Interviewer: The starting design is a nanobody against FtsZ, a cell division protein from Enterobacteriaceae.

The target sequence, possibly a single domain, is: MFRWPGDIGRHEDEMTNYGTTTLPRTSVVPGMLVKYQGRTYRASANVGKGLYLFTLFERLRTTNDEIEVYLNQHGKPATH

The nanobody is: EVQLVESGGGLVQPGGSLTLSCAASGFTVDSHDMAWYRQAPGKKRELVAGIEILGGTVYMDSVKGRFTISRDNAKNSVYLQMNSLRAEDTAVYYCATEIWGYGRSRASLGAYELWGQGTLVTVSS

Predicted structure:
């Protein structure tokens, strides 16, 4: 598992569900919350091979052209 | 700093119940996936139950219907309600999460694992 101790997670309360929107896969950046197959993932790398998604429990890659992302309270893509 | 502290383990008879608690500090439990893992002597650590950032849950097959993971944001804690306990549930139970950060380029999101010290559950006649 990749580890990155230099920028440790913040104490933020961003986890209220304000709905979702659909973005082109090319617009998804690391840290966005993605709804995929009924589950919530975090976006990581987005490269030629696809968009990488992960949770504490699993990792996957998608080449779907459109990606459903969760929104924050301002109607913009939520990031963690 | 950033830590997880488990409690609630003990000795219980088969068919009994226990509630495990995991108190978090240094981050909020509603902003991370949280999980309970267990490790019995001589065996590999295994995922027992998980709760996703927006509330979805996962369970290993052998505990489905008997164990329930839950989160209490006001107490910044995660719980594992264990019912209908069996001898095979005997293990040290660990609360776990991943803490997130960006690399220098900010091109990808990275993580490191955070584990509690564990709490022992013994199911025995």
């Amino acid at each position: 598992m990749f580890r990155w101790p230099g920028d440790i997670g913040r104490h933020e309360d961003e986890m209220t569900n304000y709905g979702t929107t659909t973005l082109p896969r090319t617009s998804v950046v690391p840290g966005m919350l993605v709804k995929y197959q009924g589950r919530t993932y975090r976006a990581s790398a987005n490269v030629g091979k696809g968009l990488y998604l992960f949770t504490l429990f699993e990792r996957l890659r998608t080449t779907n052209d459109e990606i459903e992302v969760y929104l924050n309270q301002h109607g913009k893509p939520a990031t963690h | 700093e950033v830590q997880l502290v488990e409690s609630g383990g003990g000795l219980v008879q088969p068919g009994g119940s226990l509630t495990l608690s995991c108190a978090a500090s240094g981050f909020t439990v509603d902003s991370h996936d949280m999980a309970w893992y267990r490790q019995a002597p001589g065996k590999k650590r295994e995922l027992v139950a998980g709760i996703e950032i927006l509330g979805g849950t996962v369970y290993m097959d052998s505990v489905k219907g008997r164990f329930t993971i839950s989160r209490d944001n006001a107490k910044n804690s995660v719980y594992l309600q264990m019912n209908s306990l069996r001898a095979e549930d005997t293990a040290v139970y660990y609360c776990a999460t991943e803490i997130w950060g960006y690399g220098r380029s900010r091109a990808s999101l990275g993580a490191y694992e955070l584990w509690g010290q564990g709490t022992l559950v013994t199911v025995s006649s």

How does it sit?

Designer: Every structure and binding change here is a computational prediction, not an observation. Numbering runs sequentially along each chain. The binder's CDR3 lies against target P30, R42, F54, L56 and H80. CDR1 hydrogen-bonds to target R42 and L56, while CDR2 rests on target M15, F57 and Y70 and forms a salt bridge with target R39.

Interviewer: Binder G26 in CDR1 has no lasting contact, and G50 in CDR2 grazes target F57. Does G26E with G50S strengthen or weaken the complex?

Designer: It is predicted to weaken it, so the start remains the incumbent, our best so far. No reliable pose emerges. Either glycine may provide space or flexibility that a side chain takes away.

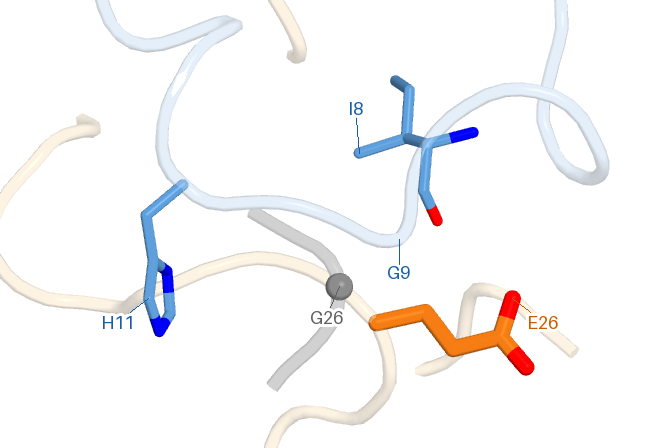
G26E near target I8, G9 and H11, with the old side chain gray, the new one orange and target residues blue. These views use one predicted model apiece and draw its polar contacts as dashes; the description keeps to bonds found in a majority of the models.

Interviewer: Binder T28 in CDR1 brushes target E12, and A111 in CDR3 brushes target F2. In which direction does T28K with A111W push binding?

Designer: Downward, in the prediction. There is no dependable pose to explain it, though tryptophan may be too bulky for alanine's place.

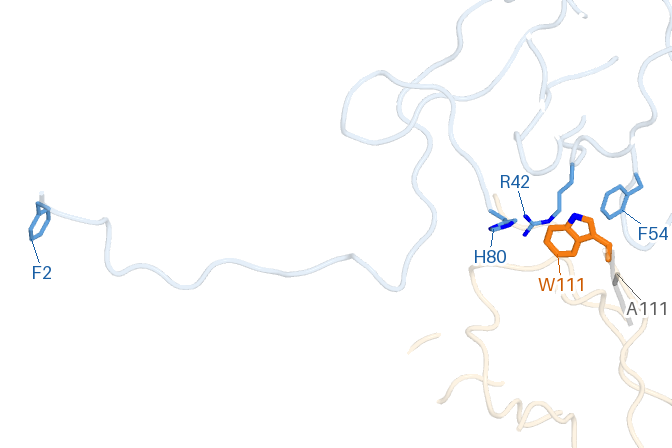
A111W with target F2, R42, F54 and H80.

Interviewer: Binder E98 in CDR3 rests against target L56. With E98L, would the binder hold on more firmly?

Designer: Yes, a firmer hold is predicted, and this variant becomes the incumbent. Leucine keeps target L56 and adds target F54. That hydrophobic patch probably prefers a nonpolar neighbour to a carboxylate, which is costly to pull out of water.

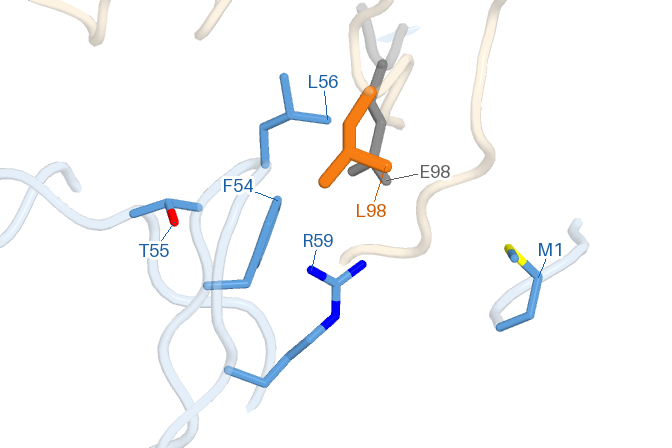
E98L with target F54, T55 and L56.

Interviewer: Binder V58 in CDR2 touches target F57, and W100 in CDR3 lies against target R42, F54 and H80. What does adding V58R and W100Y do?

Designer: It greatly strengthens predicted binding, and both mutations carry forward. Arginine keeps target F57 and forms a salt bridge with target E58, despite the like charge of target R39 nearby. Tyrosine retains tryptophan's partners and adds a hydrogen bond to target R42. Binder D33 and A111 also gain packing, though L109 loses some. The new polar contacts may help, but neither mutation can take the credit alone.

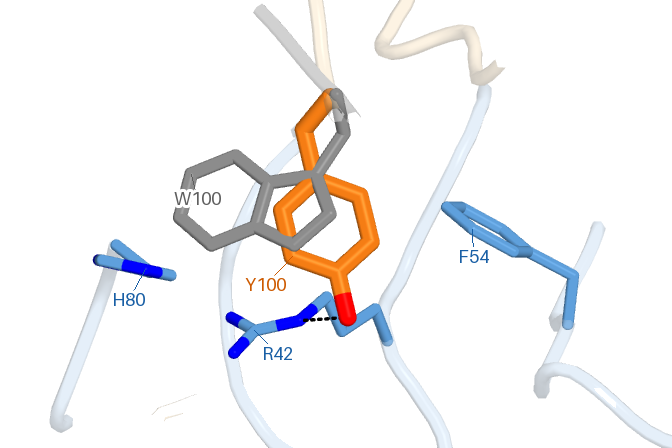
W100Y with target R42, F54 and H80, the old binder overlaid on the new pose.

Interviewer: In CDR2, binder I53 nestles against target M15, L33 and T40, while binder G56 has no steady partner. Is the I53Y and G56N variant worse than the incumbent?

Designer: Yes, its computed binding is far worse. Tyrosine trades target M15 for R42, asparagine finds no partner, and the binder shifts, taking its Y102 off target P30. The ring may be too large for isoleucine's niche.

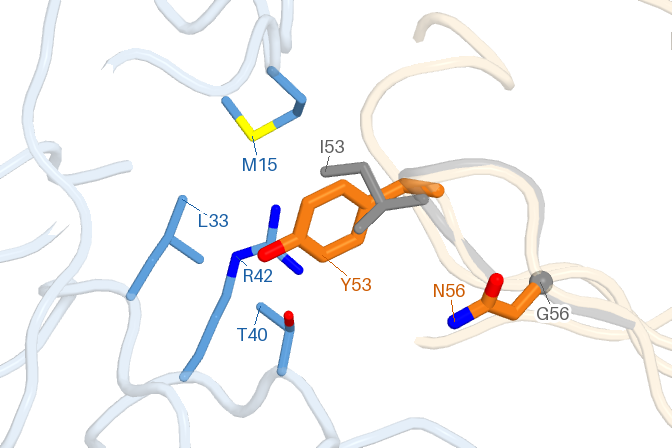
I53Y and G56N with target M15, L33, T40 and R42, the old binder overlaid on the new pose.

Interviewer: Binder A35 in CDR1 touches target F57. True or false: A35L would favor binding.

Designer: False; it is expected to disfavor binding heavily, and no trustworthy pose results. Alanine's methyl group already reaches the ring, so leucine probably overfills the space.

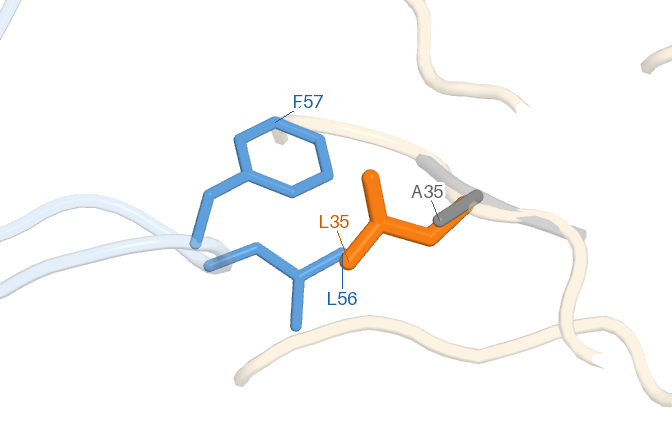
A35L with target L56 and F57, the variant overlaid on the earlier pose.

Interviewer: Binder R58 meets target F57 and E58. Binder L109 in CDR3 touches target R42 and F54, and its backbone hydrogen-bonds to target S44. Does R58K with L109F strengthen or weaken the complex?

Designer: It sharply weakens the modelled complex. Lysine keeps target F57 but loses the salt bridge. Phenylalanine lies against target P30, G31, S44 and F54 in a shifted pose, without the backbone bonds. The larger ring may displace CDR3, though the two effects aren't separated.

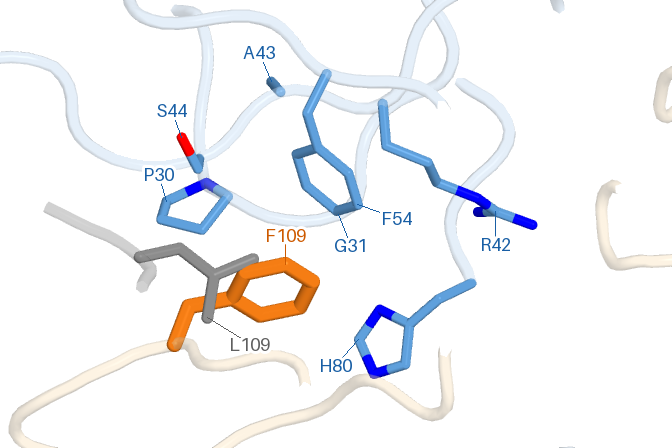
L109F with target P30, G31, R42, S44 and F54.

Interviewer: Binder S31 in CDR1 hydrogen-bonds to target H80 and, through its backbone, to target R42. Which way does S31T push binding?

Designer: Nowhere much; predicted binding stays put, and so does the incumbent. Threonine keeps the backbone bond and exchanges the other for packing against target M15 and H80, apparently an even trade.

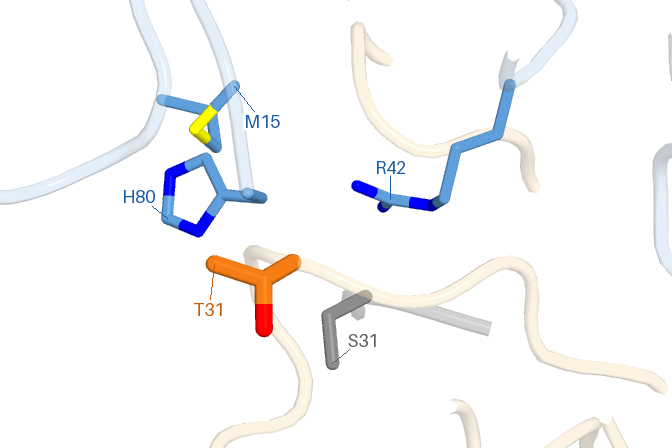
S31T with target M15, R42 and H80.

Interviewer: Binder D33 in CDR1 touches target L56 and F57, hydrogen-bonding to the former's backbone. Binder L54 in CDR2 touches target M15 and Y70. Would D33N with L54I give a firmer hold?

Designer: No, a much looser one is predicted. The pose moves, leaving asparagine with only target F57 and isoleucine with only target M15. Aspartate may be the better hydrogen-bond acceptor, and leucine's branching may give better reach. Either loss could matter.

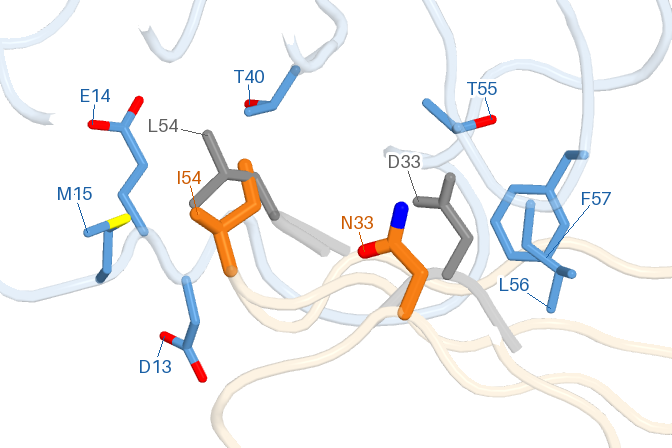
L54I and D33N with target M15, T40, L56 and F57.

Interviewer: Binder G56 lacks a regular contact, and T97 in CDR3 only skims target L56. What does G56Y with T97H do?

Designer: It severely weakens computed binding. Without a credible pose, contacts can't say why, but either ring could crowd its loop.

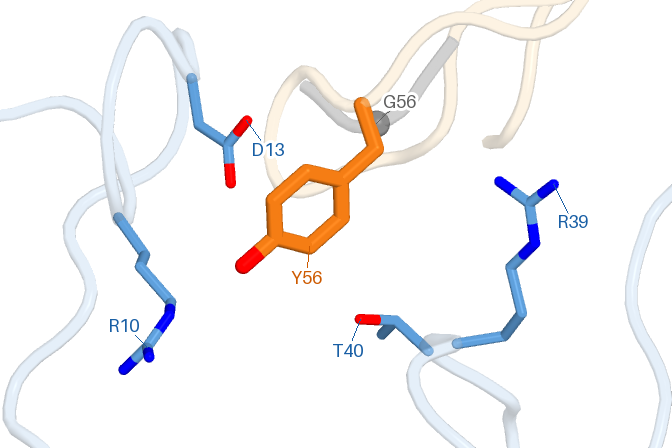
G56Y with target R10, D13, R39 and T40, the variant overlaid on the earlier pose.

Interviewer: Binder H32 in CDR1 grazes target H80, and S108 in CDR3 grazes target P30, S44 and A45. Is the H32F and S108K variant worse than the incumbent?

Designer: Yes, far worse in the prediction. Phenylalanine only brushes target I8, and lysine has no stable partner. As the binder shifts, its Y100 and Y102 lose contacts with target H80, and its L109 loses a backbone bond to target S44. Lightly touching residues may still help position their neighbours.

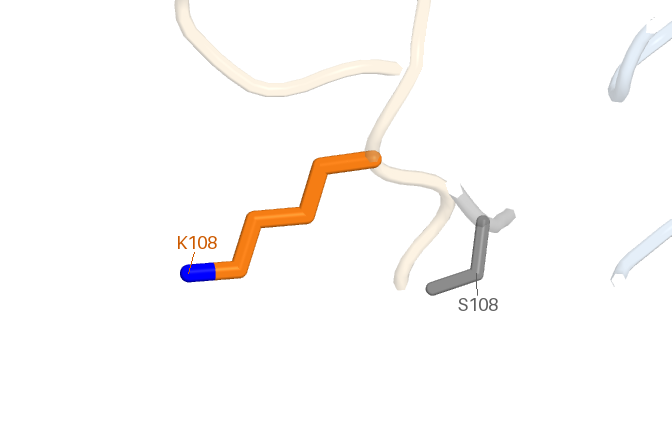
S108K, the old binder overlaid on the new pose, with no target residue close enough to draw.

Interviewer: Return to binder S31, with its bonds to target R42 and H80. True or false: S31D would favor binding.

Designer: False; predicted binding falls. Aspartate makes the same contacts as threonine, but the pose shifts, Y100 and Y102 on the binder lose contacts with target H80, and Y102 also leaves target P30. Since threonine is tolerated, the charge or shape of aspartate is the likely trouble.

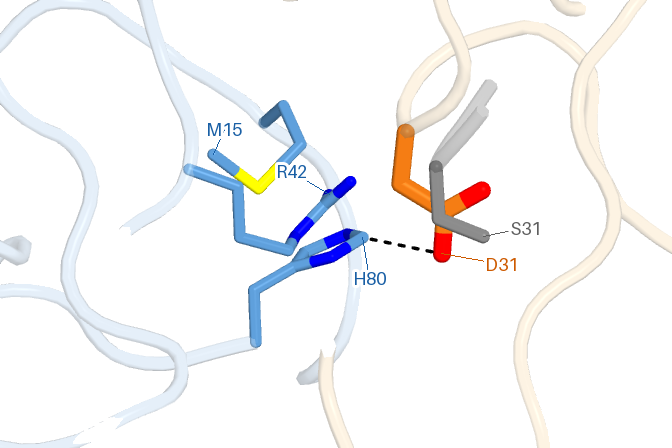
S31D with target M15, R42 and H80.

Interviewer: Binder R58 lies on target F57, between target E58 and R39. Does R58I strengthen or weaken the complex?

Designer: Neither, as modelled, so arginine stays. Isoleucine retains target F57 while shedding both the salt bridge and the like-charge encounter. Those may roughly cancel, leaving packing as this position's main job.

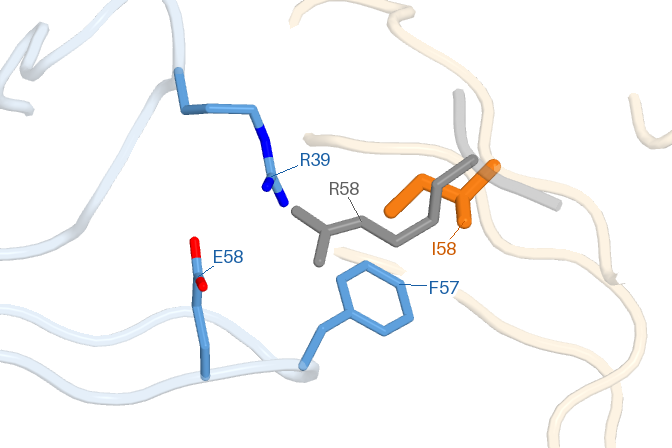
R58I with target R39, F57 and E58.

Interviewer: Binder I53 touches target M15, L33 and T40, and R58 engages target F57 and E58. In which direction does I53L with R58S push binding?

Designer: Steeply downward, by prediction. Leucine loses target T40, serine makes no lasting contact, and the pose changes. Serine is probably too short to cover target F57, though the altered branching at binder position 53 may also cost something.

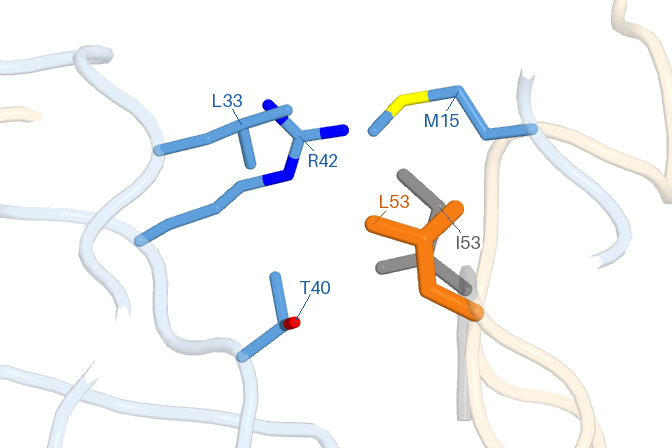
I53L with target M15, L33, T40 and R42.

Interviewer: In CDR2, binder E52 forms a salt bridge with target R39, and L54 touches target M15 and Y70. With E52N and L54F, would the binder grip more firmly?

Designer: No, the expected grip is far weaker, and no convincing pose appears. Neutral asparagine cannot form that salt bridge, and phenylalanine may not fit where leucine does.

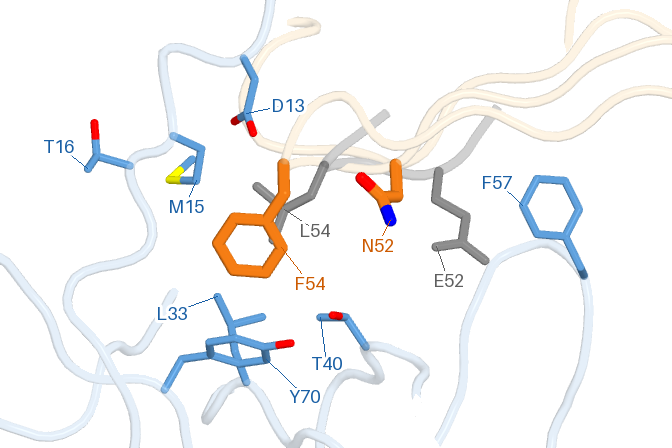
L54F and E52N with target M15, L33, T40, F57 and Y70.

Interviewer: Binder R58 contacts target F57 and E58, while S108 skims target P30, S44 and A45. What does R58I with S108Y do?

Designer: Nothing notable; computed binding holds steady, and the incumbent stands. Isoleucine rests against target R39 and F57, and tyrosine against target S44, while binder L109 loses target R42. The gains and losses may balance.

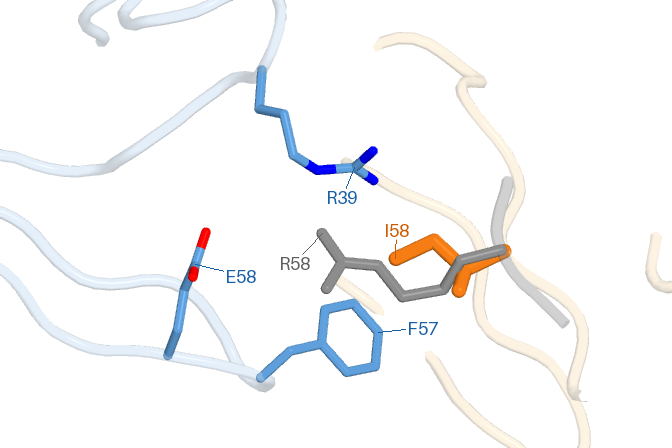
R58I with target R39, F57 and E58.

Interviewer: Take S108Y alone, replacing that serine beside target P30, S44 and A45. Is this variant worse than the incumbent?

Designer: No, it is predicted to bind better, and it becomes the incumbent. Tyrosine only brushes the same three residues, so its own contacts don't explain the gain. The pose shifts and binder L54 picks up target T16, suggesting an indirect effect. No such improvement appears alongside R58I, so context seems to matter.

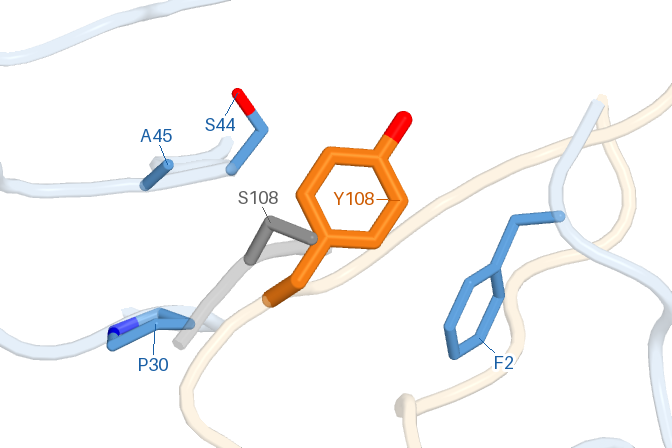
S108Y with target F2, P30, S44 and A45, the old binder overlaid on the new pose.

Interviewer: Which variant ranks highest overall?

Designer: The one carrying V58R, E98L, W100Y and S108Y. Its predicted binding is far better than the start's, and its interface is modelled with confidence.

Its sequence is: EVQLVESGGGLVQPGGSLTLSCAASGFTVDSHDMAWYRQAPGKKRELVAGIEILGGTRYMDSVKGRFTISRDNAKNSVYLQMNSLRAEDTAVYYCATLIYGYGRSRAYLGAYELWGQGTLVTVSS

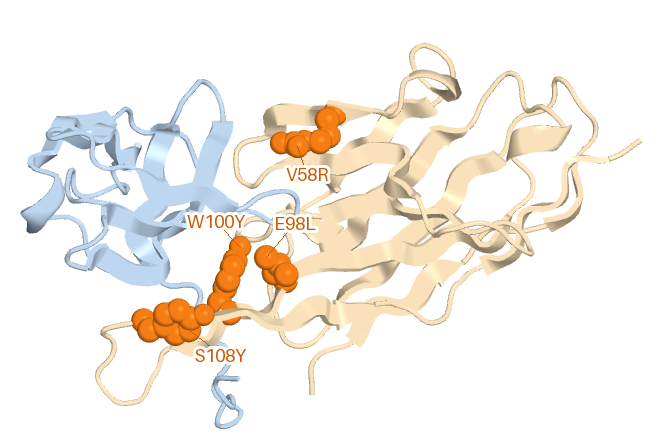
The whole final complex, target pale blue and binder pale orange, with side chains that differ from the start as orange spheres.

Interviewer: What does this target want from a binder?

Designer: The predictions favor snug nonpolar cover for target F54, L56 and F57. On the binder, that means leucine at 98 and 109, a small alanine at 35, and a side chain at 58 that reaches target F57, such as arginine or isoleucine. They favor tyrosine at 100, against target R42, F54 and H80, and at 108, both in the company of binder R58.

They also favor keeping binder I53 and L54 against the patch around target M15, L33 and Y70, along with the polar anchors: binder D33 to the backbone of target L56, E52 to target R39, Y102 to the backbone of target H80, and the L109 backbone to target S44. They disfavor leucine at binder position 35 and aspartate at 31. With less certainty, because those mutations come in pairs, they also disfavor replacing binder glycines 26, 50 and 56, shrinking 58 to serine, and putting aromatic rings at 53, 54, 109 or 111.